Student: The site's most distinctive residue is a histidine, the one that carries the phosphoryl group in the Vibrio phosphorelay protein LuxU. Here is LuxU, our target: MREWINQSQIDVLAKEIGAENIPLLLNIFVDELNAYQRRLRSEPHANQREYLQEISHALKSSAASFGAERLRGKAIELDRLAHTDLTFDLAYEVEQMLELLGQTHQRYLQLVD

And here is the starting minibinder, 78 residues long: SSEEILEAAKELLEELKELLKDEPVNEEKIESAERLLKELGEENAEAVYKIIRFFFLRAIEDKEERERERRRRRRRRR

Co-folded model of the target and the binder:
Amino acid sequence: MREWINQSQIDVLAKEIGAENIPLLLNIFVDELNAYQRRLRSEPHANQREYLQEISHALKSSAASFGAERLRGKAIELDRLAHTDLTFDLAYEVEQMLELLGQTHQRYLQLVD
Amino acid sequence: SSEEILEAAKELLEELKELLKDEPVNEEKIESAERLLKELGEENAEAVYKIIRFFFLRAIEDKEERERERRRRRRRRR
Repeated sequence: MREWINQSQIDVLAKEIGAENIPLLLNIFVDELNAYQRRLRSEPHANQREYLQEISHALKSSAASFGAERLRGKAIELDRLAHTDLTFDLAYEVEQMLELLGQTHQRYLQLVD
Repeated sequence: SSEEILEAAKELLEELKELLKDEPVNEEKIESAERLLKELGEENAEAVYKIIRFFFLRAIEDKEERERERRRRRRRRR
């Protein structure tokens, strides 16, 4: 997973829903990423772990569907950790996820313009 | 007909909402689908239907994957 956007996966989406509908679909993904960033930043510290785990599970599917490969890789890692009883650095992981959400959001936003 | 497609989209959205209810992380996705139906449903029912179907199919796949994970975890404990 070395690329930000897997164009081949976007081409698969275009075959599925019609190329003319791709901007509508991509805008929904952009809004999803923005919502996760806003909520993760504002979430009370006591709830951040649970919310991070929830979005990581959701992103395994949505990032894969939209070809967001770097974001997908992080989501898989965090979702796997959620299934183990391992301690991890919550503040560090929140910061990493916010960075990936922001960079992915920027790139997909440029794509729909 | 366009009316039939729009009605199918409405029905499918209700099924999607049922599949995704009680999970706060899905709230934005549901709101986006509702907005799409409200704002574009009459103008372009086919596009709205295809997009809601896209999310519905992904939600079904996710539910099936979660069920497979639960079965594997139960087998390991036994």

How do they meet?

Tutor: Every structure and outcome here is a model's prediction, unchecked by experiment. The binder's second and third helices lie against the target's helices, covering a hydrophobic patch around L24, L25 and I28 and reaching that histidine, H57. Each candidate mutates the best binder so far, the incumbent, and is compared with it.

Student: Take R to I at position 53, R to P at 58 and D to E at 62. Binder R58 salt-bridges target E16 and hydrogen-bonds to S65, while R53 and D62 just graze target E16 and H57, respectively.

Tutor: The set is computed to be strongly unfavorable, with no reliable placement of the binder. Proline probably disrupts the third helix as well as removing arginine's polar contacts.

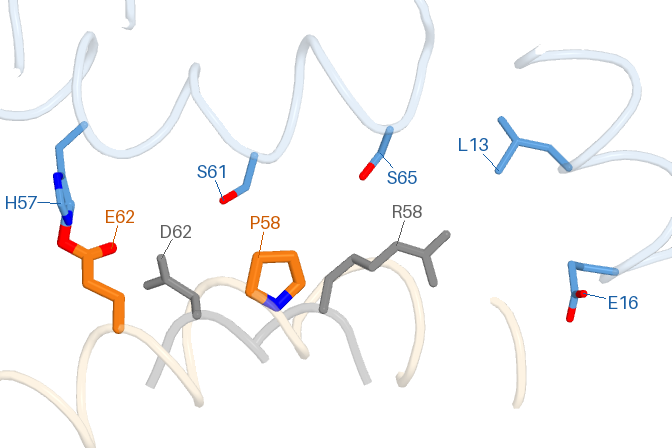
R to P at 58 and D to E at 62 near target E16, H57 and S65, with old side chains gray, new ones orange and target residues blue. Each close-up shows one of several predicted models, with close polar atoms joined by dashes; the discussion ignores those that don't recur across predictions.

Student: What about S to A at 32, A to R at 47 and R to L at 58? Binder S32 rests on target I28, A47 skims N21, and R58 holds E16 and S65.

Tutor: These are computed to be very unfavorable. A32 stays on target I28 and R47 hydrogen-bonds to N21 and the E20 backbone, but L58 hardly reaches the target. Losing the salt bridge may outweigh the gains.

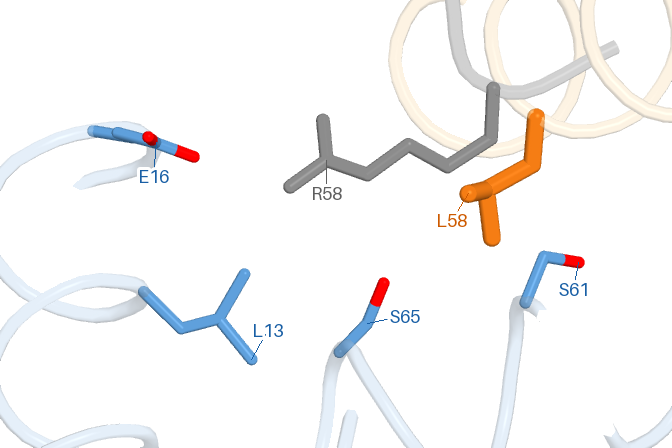
R to L at 58, with target E16, S61 and S65.

Student: Consider L to Q at 36, D to S at 62 and R to T at 73. The old residues lie against target L24, lightly against H57, and against H83, respectively.

Tutor: The change is computed to be sharply unfavorable. Q36 meets target L24 and I28, perhaps too polar a side chain for that greasy surface, and the shorter T73 nearly loses H83.

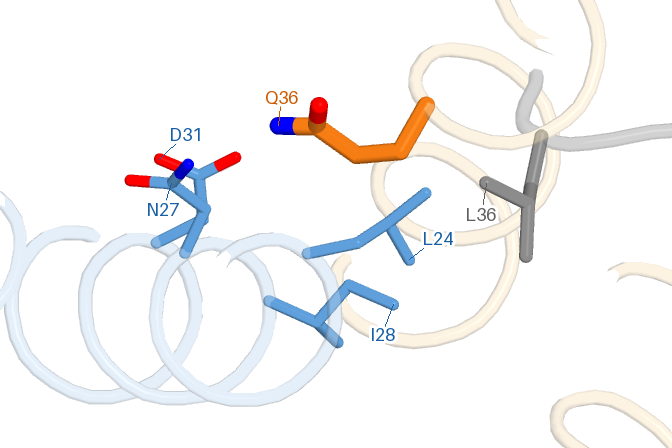
L to Q at 36, with target L24 and I28.

Student: And P to N at 24, F to H at 54 and R to Y at 73? Binder P24 brushes target R39 and E54, F54 nestles against L13, L25 and F66, and R73 leans on H83.

Tutor: This candidate is computed to be unfavorable. H54 hydrogen-bonds to target E16 and S65 and keeps L25, but gives up L13 and F66, suggesting that polar bonds are a poor exchange for hydrophobic packing here. N24 and Y73 make little contact.

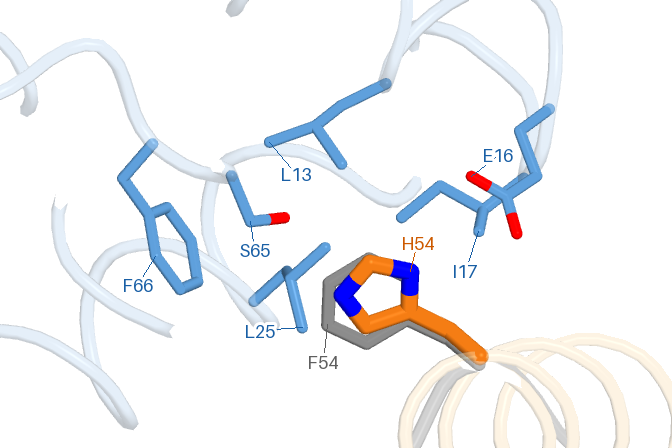
F to H at 54, with target L13, E16, L25, S65 and F66.

Student: Suppose we have A to H at 47, E to N at 69 and R to Y at 73. Binder A47 and E69 skim target N21 and H83, respectively, and R73 sits against H83.

Tutor: That is computed to be heavily unfavorable. H47 hydrogen-bonds to target N21, but neither N69 nor Y73 keeps a stable contact, so releasing H83 may be the cost.

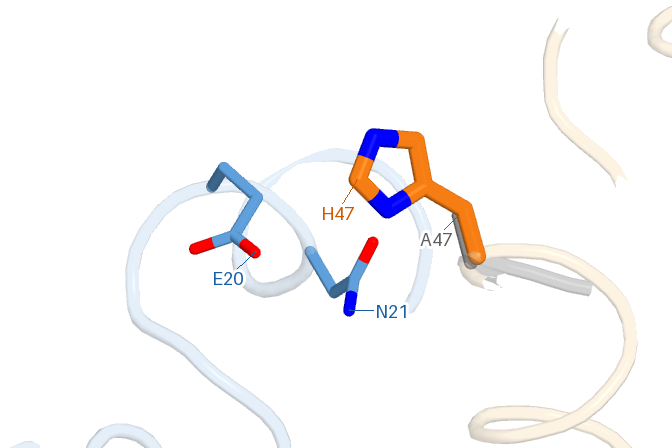
A to H at 47, with target E20 and N21.

Student: How about R to Y at 58, R to K at 66 and E to R at 69? Binder R58 bonds to target E16 and S65, R66 hydrogen-bonds to H57, and E69 grazes H83.

Tutor: Together they are computed to be strongly unfavorable. Y58 and K66 still touch the target but lose the arginines' bonds, a plausible cause. R69 hydrogen-bonds to target H83, yet brings its positive charge close to K60.

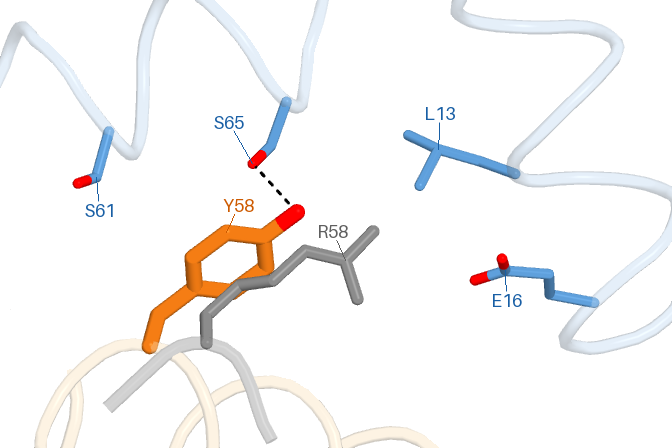
R to Y at 58, with target E16, S61 and S65.

Student: Now V to P at 25, A to E at 47 and R to K at 66. Binder V25 tucks against target Y36, E54, I55 and A58, A47 brushes N21, and R66 bonds to H57.

Tutor: The result is computed to be very unfavorable. P25 keeps the same neighbors and E47 rests on target N21, but K66 lacks the hydrogen bond and binder F54 slips off target F66. Those losses may contribute, though they hardly explain so large a drop.

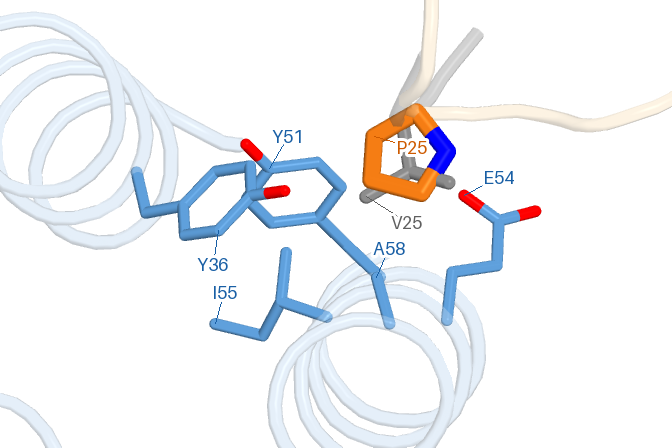
V to P at 25, with target Y36, E54, I55 and A58.

Student: What of S to Y at 32, A to N at 47 and K to Y at 50? The originals touch target I28, N21 (faintly) and I17, respectively.

Tutor: No dependable complex emerges, and the trio is computed to be severely unfavorable. Tyrosine may be too bulky where serine fitted against target I28.

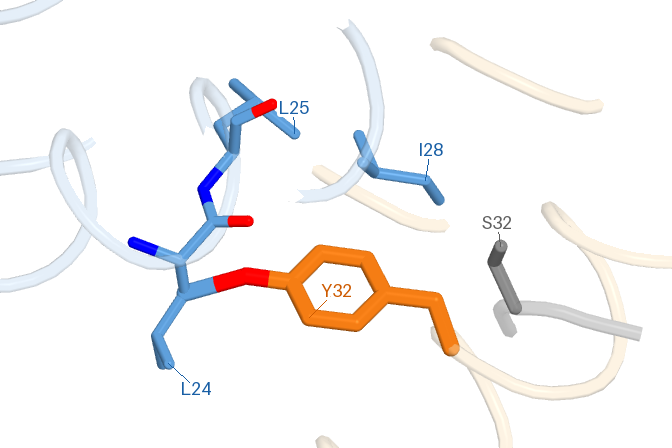
S to Y at 32, with target L24, L25 and I28.

Student: Take V to Y at 25, S to F at 32 and A to L at 47. Binder V25 sits among target Y36, E54, I55 and A58, with S32 on I28 and A47 just reaching N21.

Tutor: This too is computed to be strongly unfavorable, with no trustworthy binding arrangement. Every side chain grows, so crowding is a reasonable guess.

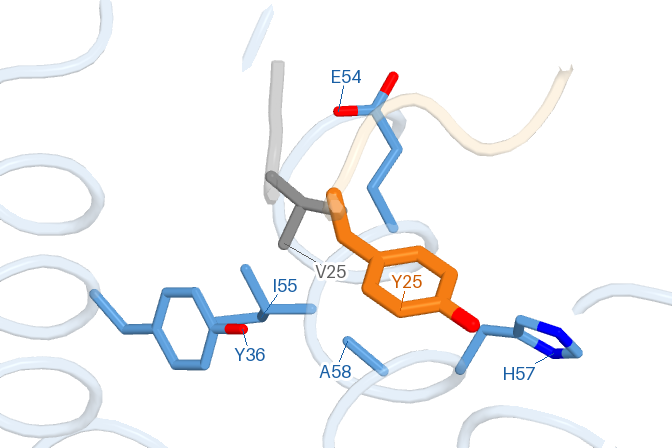
V to Y at 25, with target Y36, E54, I55 and A58.

Student: And E to R at 28, L to I at 40 and F to D at 55? Binder E28 lies on target A35 near the like-charged D31, L40 covers L24, and F55 covers L25 and I28.

Tutor: The combination is computed to be deeply unfavorable, leaving the binder's position uncertain. I suspect D55, since burying a charge against hydrophobic residues is costly and could mask any benefit of R28.

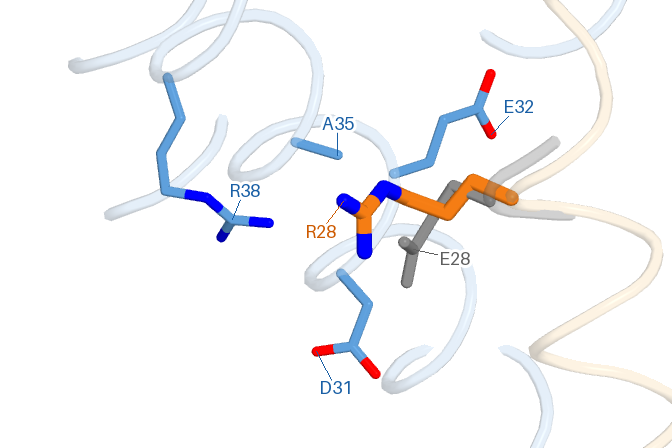
E to R at 28, laid onto the earlier design's pose, with target D31, E32 and A35.

Student: Consider E to P at 28, A to G at 47 and K to L at 50. Binder E28 touches target A35 near D31, A47 skims N21, and K50 lies on I17.

Tutor: This candidate is computed to be favorable and becomes the incumbent, carrying all three mutations forward. P28 keeps target A35 without repelling D31, L50 gives I17 a hydrophobic partner, and G47 still only skims N21. Binder N44 also gains a hydrogen bond to target N21, and binder I51 reaches L25. Less repulsion and better packing are likely reasons, but no single mutation can be credited.

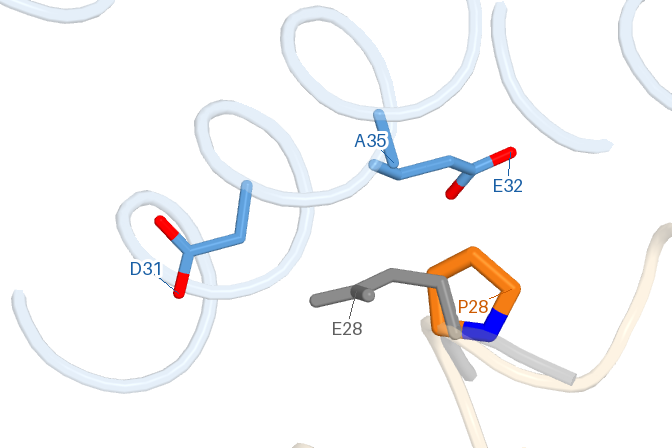
E to P at 28, with target D31, E32 and A35.

Student: What about I to F at 51, F to L at 54 and F to L at 55? Between them, the old residues cover target L13, L24, L25, I28 and F66.

Tutor: The reshuffle is computed to be strongly unfavorable. The binder docks differently, with F51 on target S62 and F66, L54 on L13 and E16, and L55 scarcely touching. Shape apparently matters here as well as hydrophobicity.

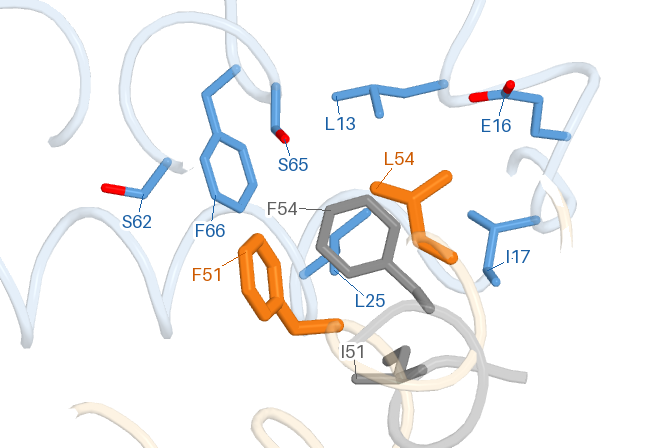
F to L at 54 and I to F at 51, with target L13, L25, S62 and F66.

Student: Suppose we have E to Y at 23, P to V at 24 and V to S at 25. Binder E23, in a loop, has no lasting contact, P24 grazes target R39, and V25 meets Y36, E54, I55 and A58.

Tutor: These are computed to be favorable, and all three enter the new incumbent. Y23 lies on target E54, V24 packs against R39 and Y51, and S25 hydrogen-bonds to E54 and, through its backbone, to Y36. Salt bridges also form from binder E27 to target R39 and binder E65 to target K60, and binder D62 hydrogen-bonds to H57. The gain probably reflects a closer fit along this partly polar surface.

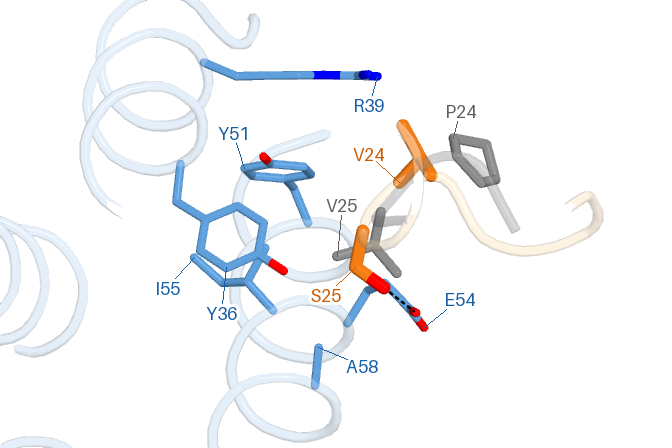
V to S at 25 and P to V at 24, with target Y36, R39, Y51 and E54.

Student: Now Y to F at 23, R to M at 58 and R to Y at 66. Binder Y23 rests on target E54, R58 holds E16 and S65, and R66 salt-bridges E54 while bonding to H57.

Tutor: The change is computed to be unfavorable. F23 keeps its contact, but M58 merely lies against target S61 and S62, and Y66 loses its hold. The missing salt bridges are the likely cost.

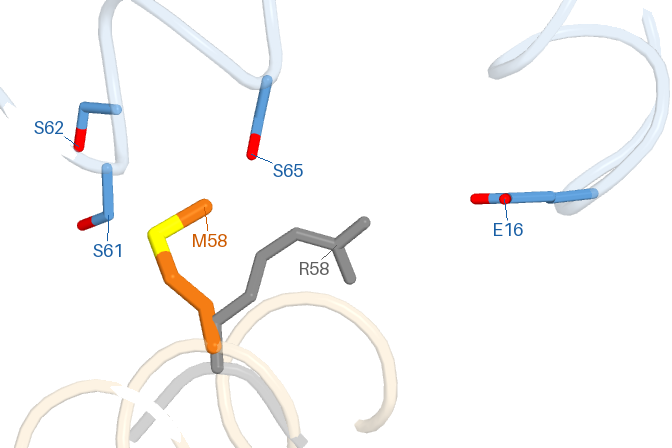
R to M at 58, with target E16, S61, S62 and S65.

Student: How about P to A at 28, E to V at 65 and E to R at 69? Binder P28 touches target A35 and Y36, E65 pairs with K60, and E69 sits near the like-charged D79.

Tutor: This is computed to be about neutral, so the incumbent stays. R69 salt-bridges target D79 and hydrogen-bonds to H57 and H83, but approaches the positive K60. A28 and V65 make only glancing contact, and binder R73 stops packing against H83. Gains and losses seem to cancel.

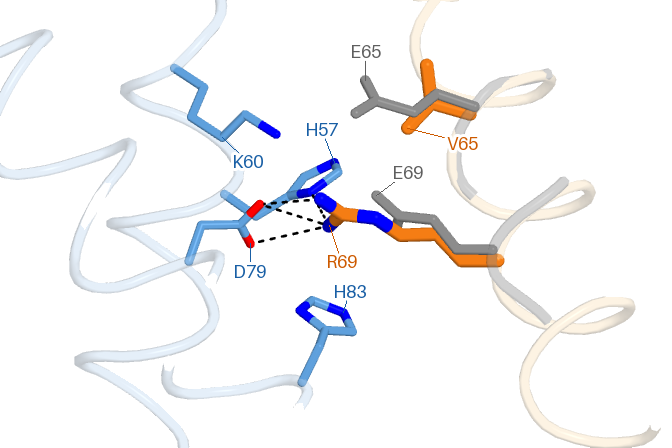
E to R at 69 and E to V at 65, with target H57, K60, D79 and H83.

Student: Take S to K at 32, L to M at 40 and F to E at 54. Binder S32 meets target I28, L40 meets L24, and F54 meets L13, L25 and F66.

Tutor: The set is computed to be severely unfavorable, and no credible complex forms. Charges aimed at the hydrophobic patch are probably responsible, with binder E54 possibly also repelling target E16.

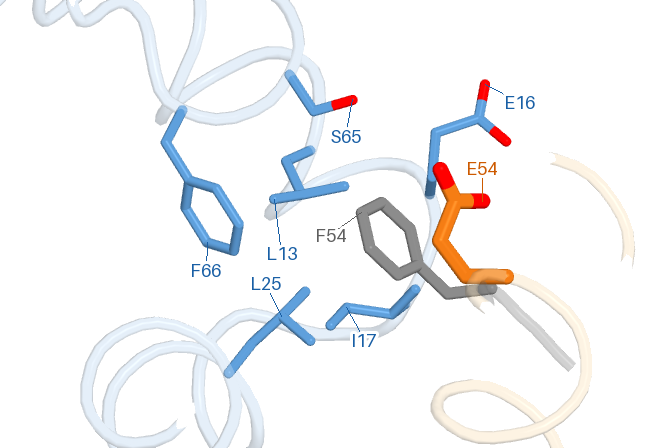
F to E at 54, with target L13, E16, L25 and F66.

Student: And V to Q at 24, S to I at 25 and R to I at 53? Binder V24 lies on target R39 and Y51, S25 bonds to Y36 and E54, and R53 brushes E16.

Tutor: They are computed to be very unfavorable. I25 packs against target Y36, Y51, E54 and I55 without serine's hydrogen bonds, Q24 only grazes R39, and I53 has no stable partner. Binder Y23 and E27 lose their contacts too, so the extra bulk may unseat this stretch.

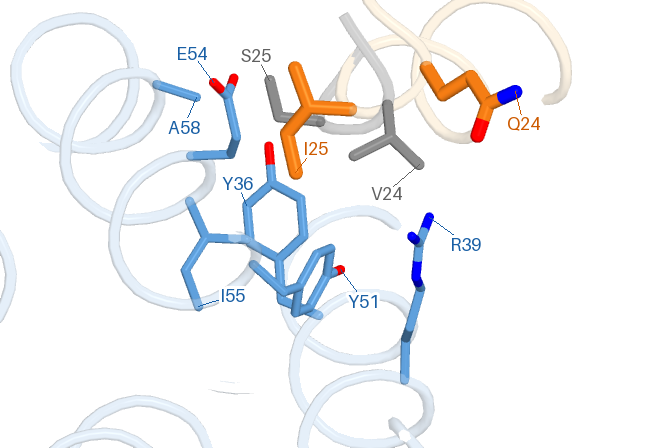
S to I at 25 and V to Q at 24, with target Y36, R39, Y51 and E54.

Student: What of V to P at 24, K to Q at 29 and R to H at 58? Binder V24 touches target R39 and Y51, K29 skims E32, Y36 and S62, and R58 bonds to E16 and S65.

Tutor: This candidate is computed to be unfavorable. Q29 hydrogen-bonds to target E32 and Y36, but P24 keeps only Y51 and H58 loses both of arginine's bonds, which probably outweighs the gain.

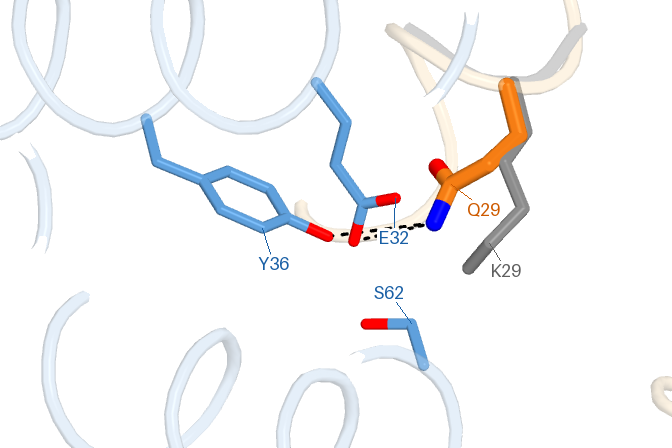
K to Q at 29, with target E32, Y36 and S62.

Student: Which design comes out best?

Tutor: The one carrying Y23, V24, S25, P28, G47 and L50, which is computed to be favorable relative to the start and has a confidently predicted interface: SSEEILEAAKELLEELKELLKDYVSNEPKIESAERLLKELGEENAEGVYLIIRFFFLRAIEDKEERERERRRRRRRRR

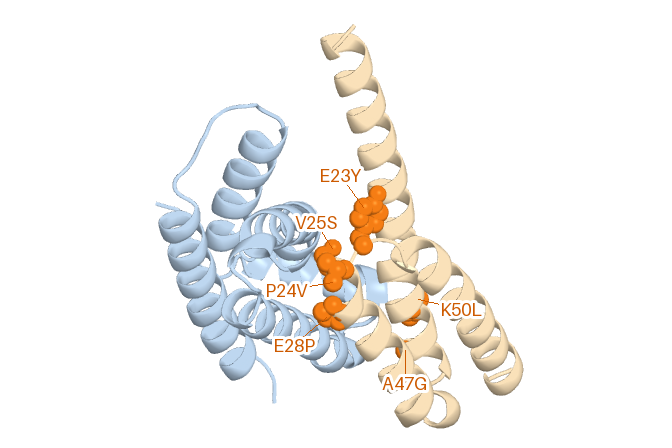
The whole final complex, target pale blue and binder pale orange, with side chains that differ from the start as orange spheres.

Student: So what does this target want?

Tutor: Mutations always came in groups, so each preference is an inference. The predictions favor a well-fitted hydrophobic center, with binder F54 and F55 over target L13, L25, I28 and F66, aliphatic residues at 36, 40 and 51 on L24, and leucine at 50 on I17. Around it, they favor binder R58 for target E16 and S65, R66 for E54 and H57, and R73 for H83. Near target Y36, R39 and E54, they favor an aromatic at binder position 23, valine at 24, a small hydrogen-bonding serine at 25 and an uncharged residue at 28. They weigh against bulk at 25 or 32, polar or charged groups in the hydrophobic center, and giving up the arginine at 58.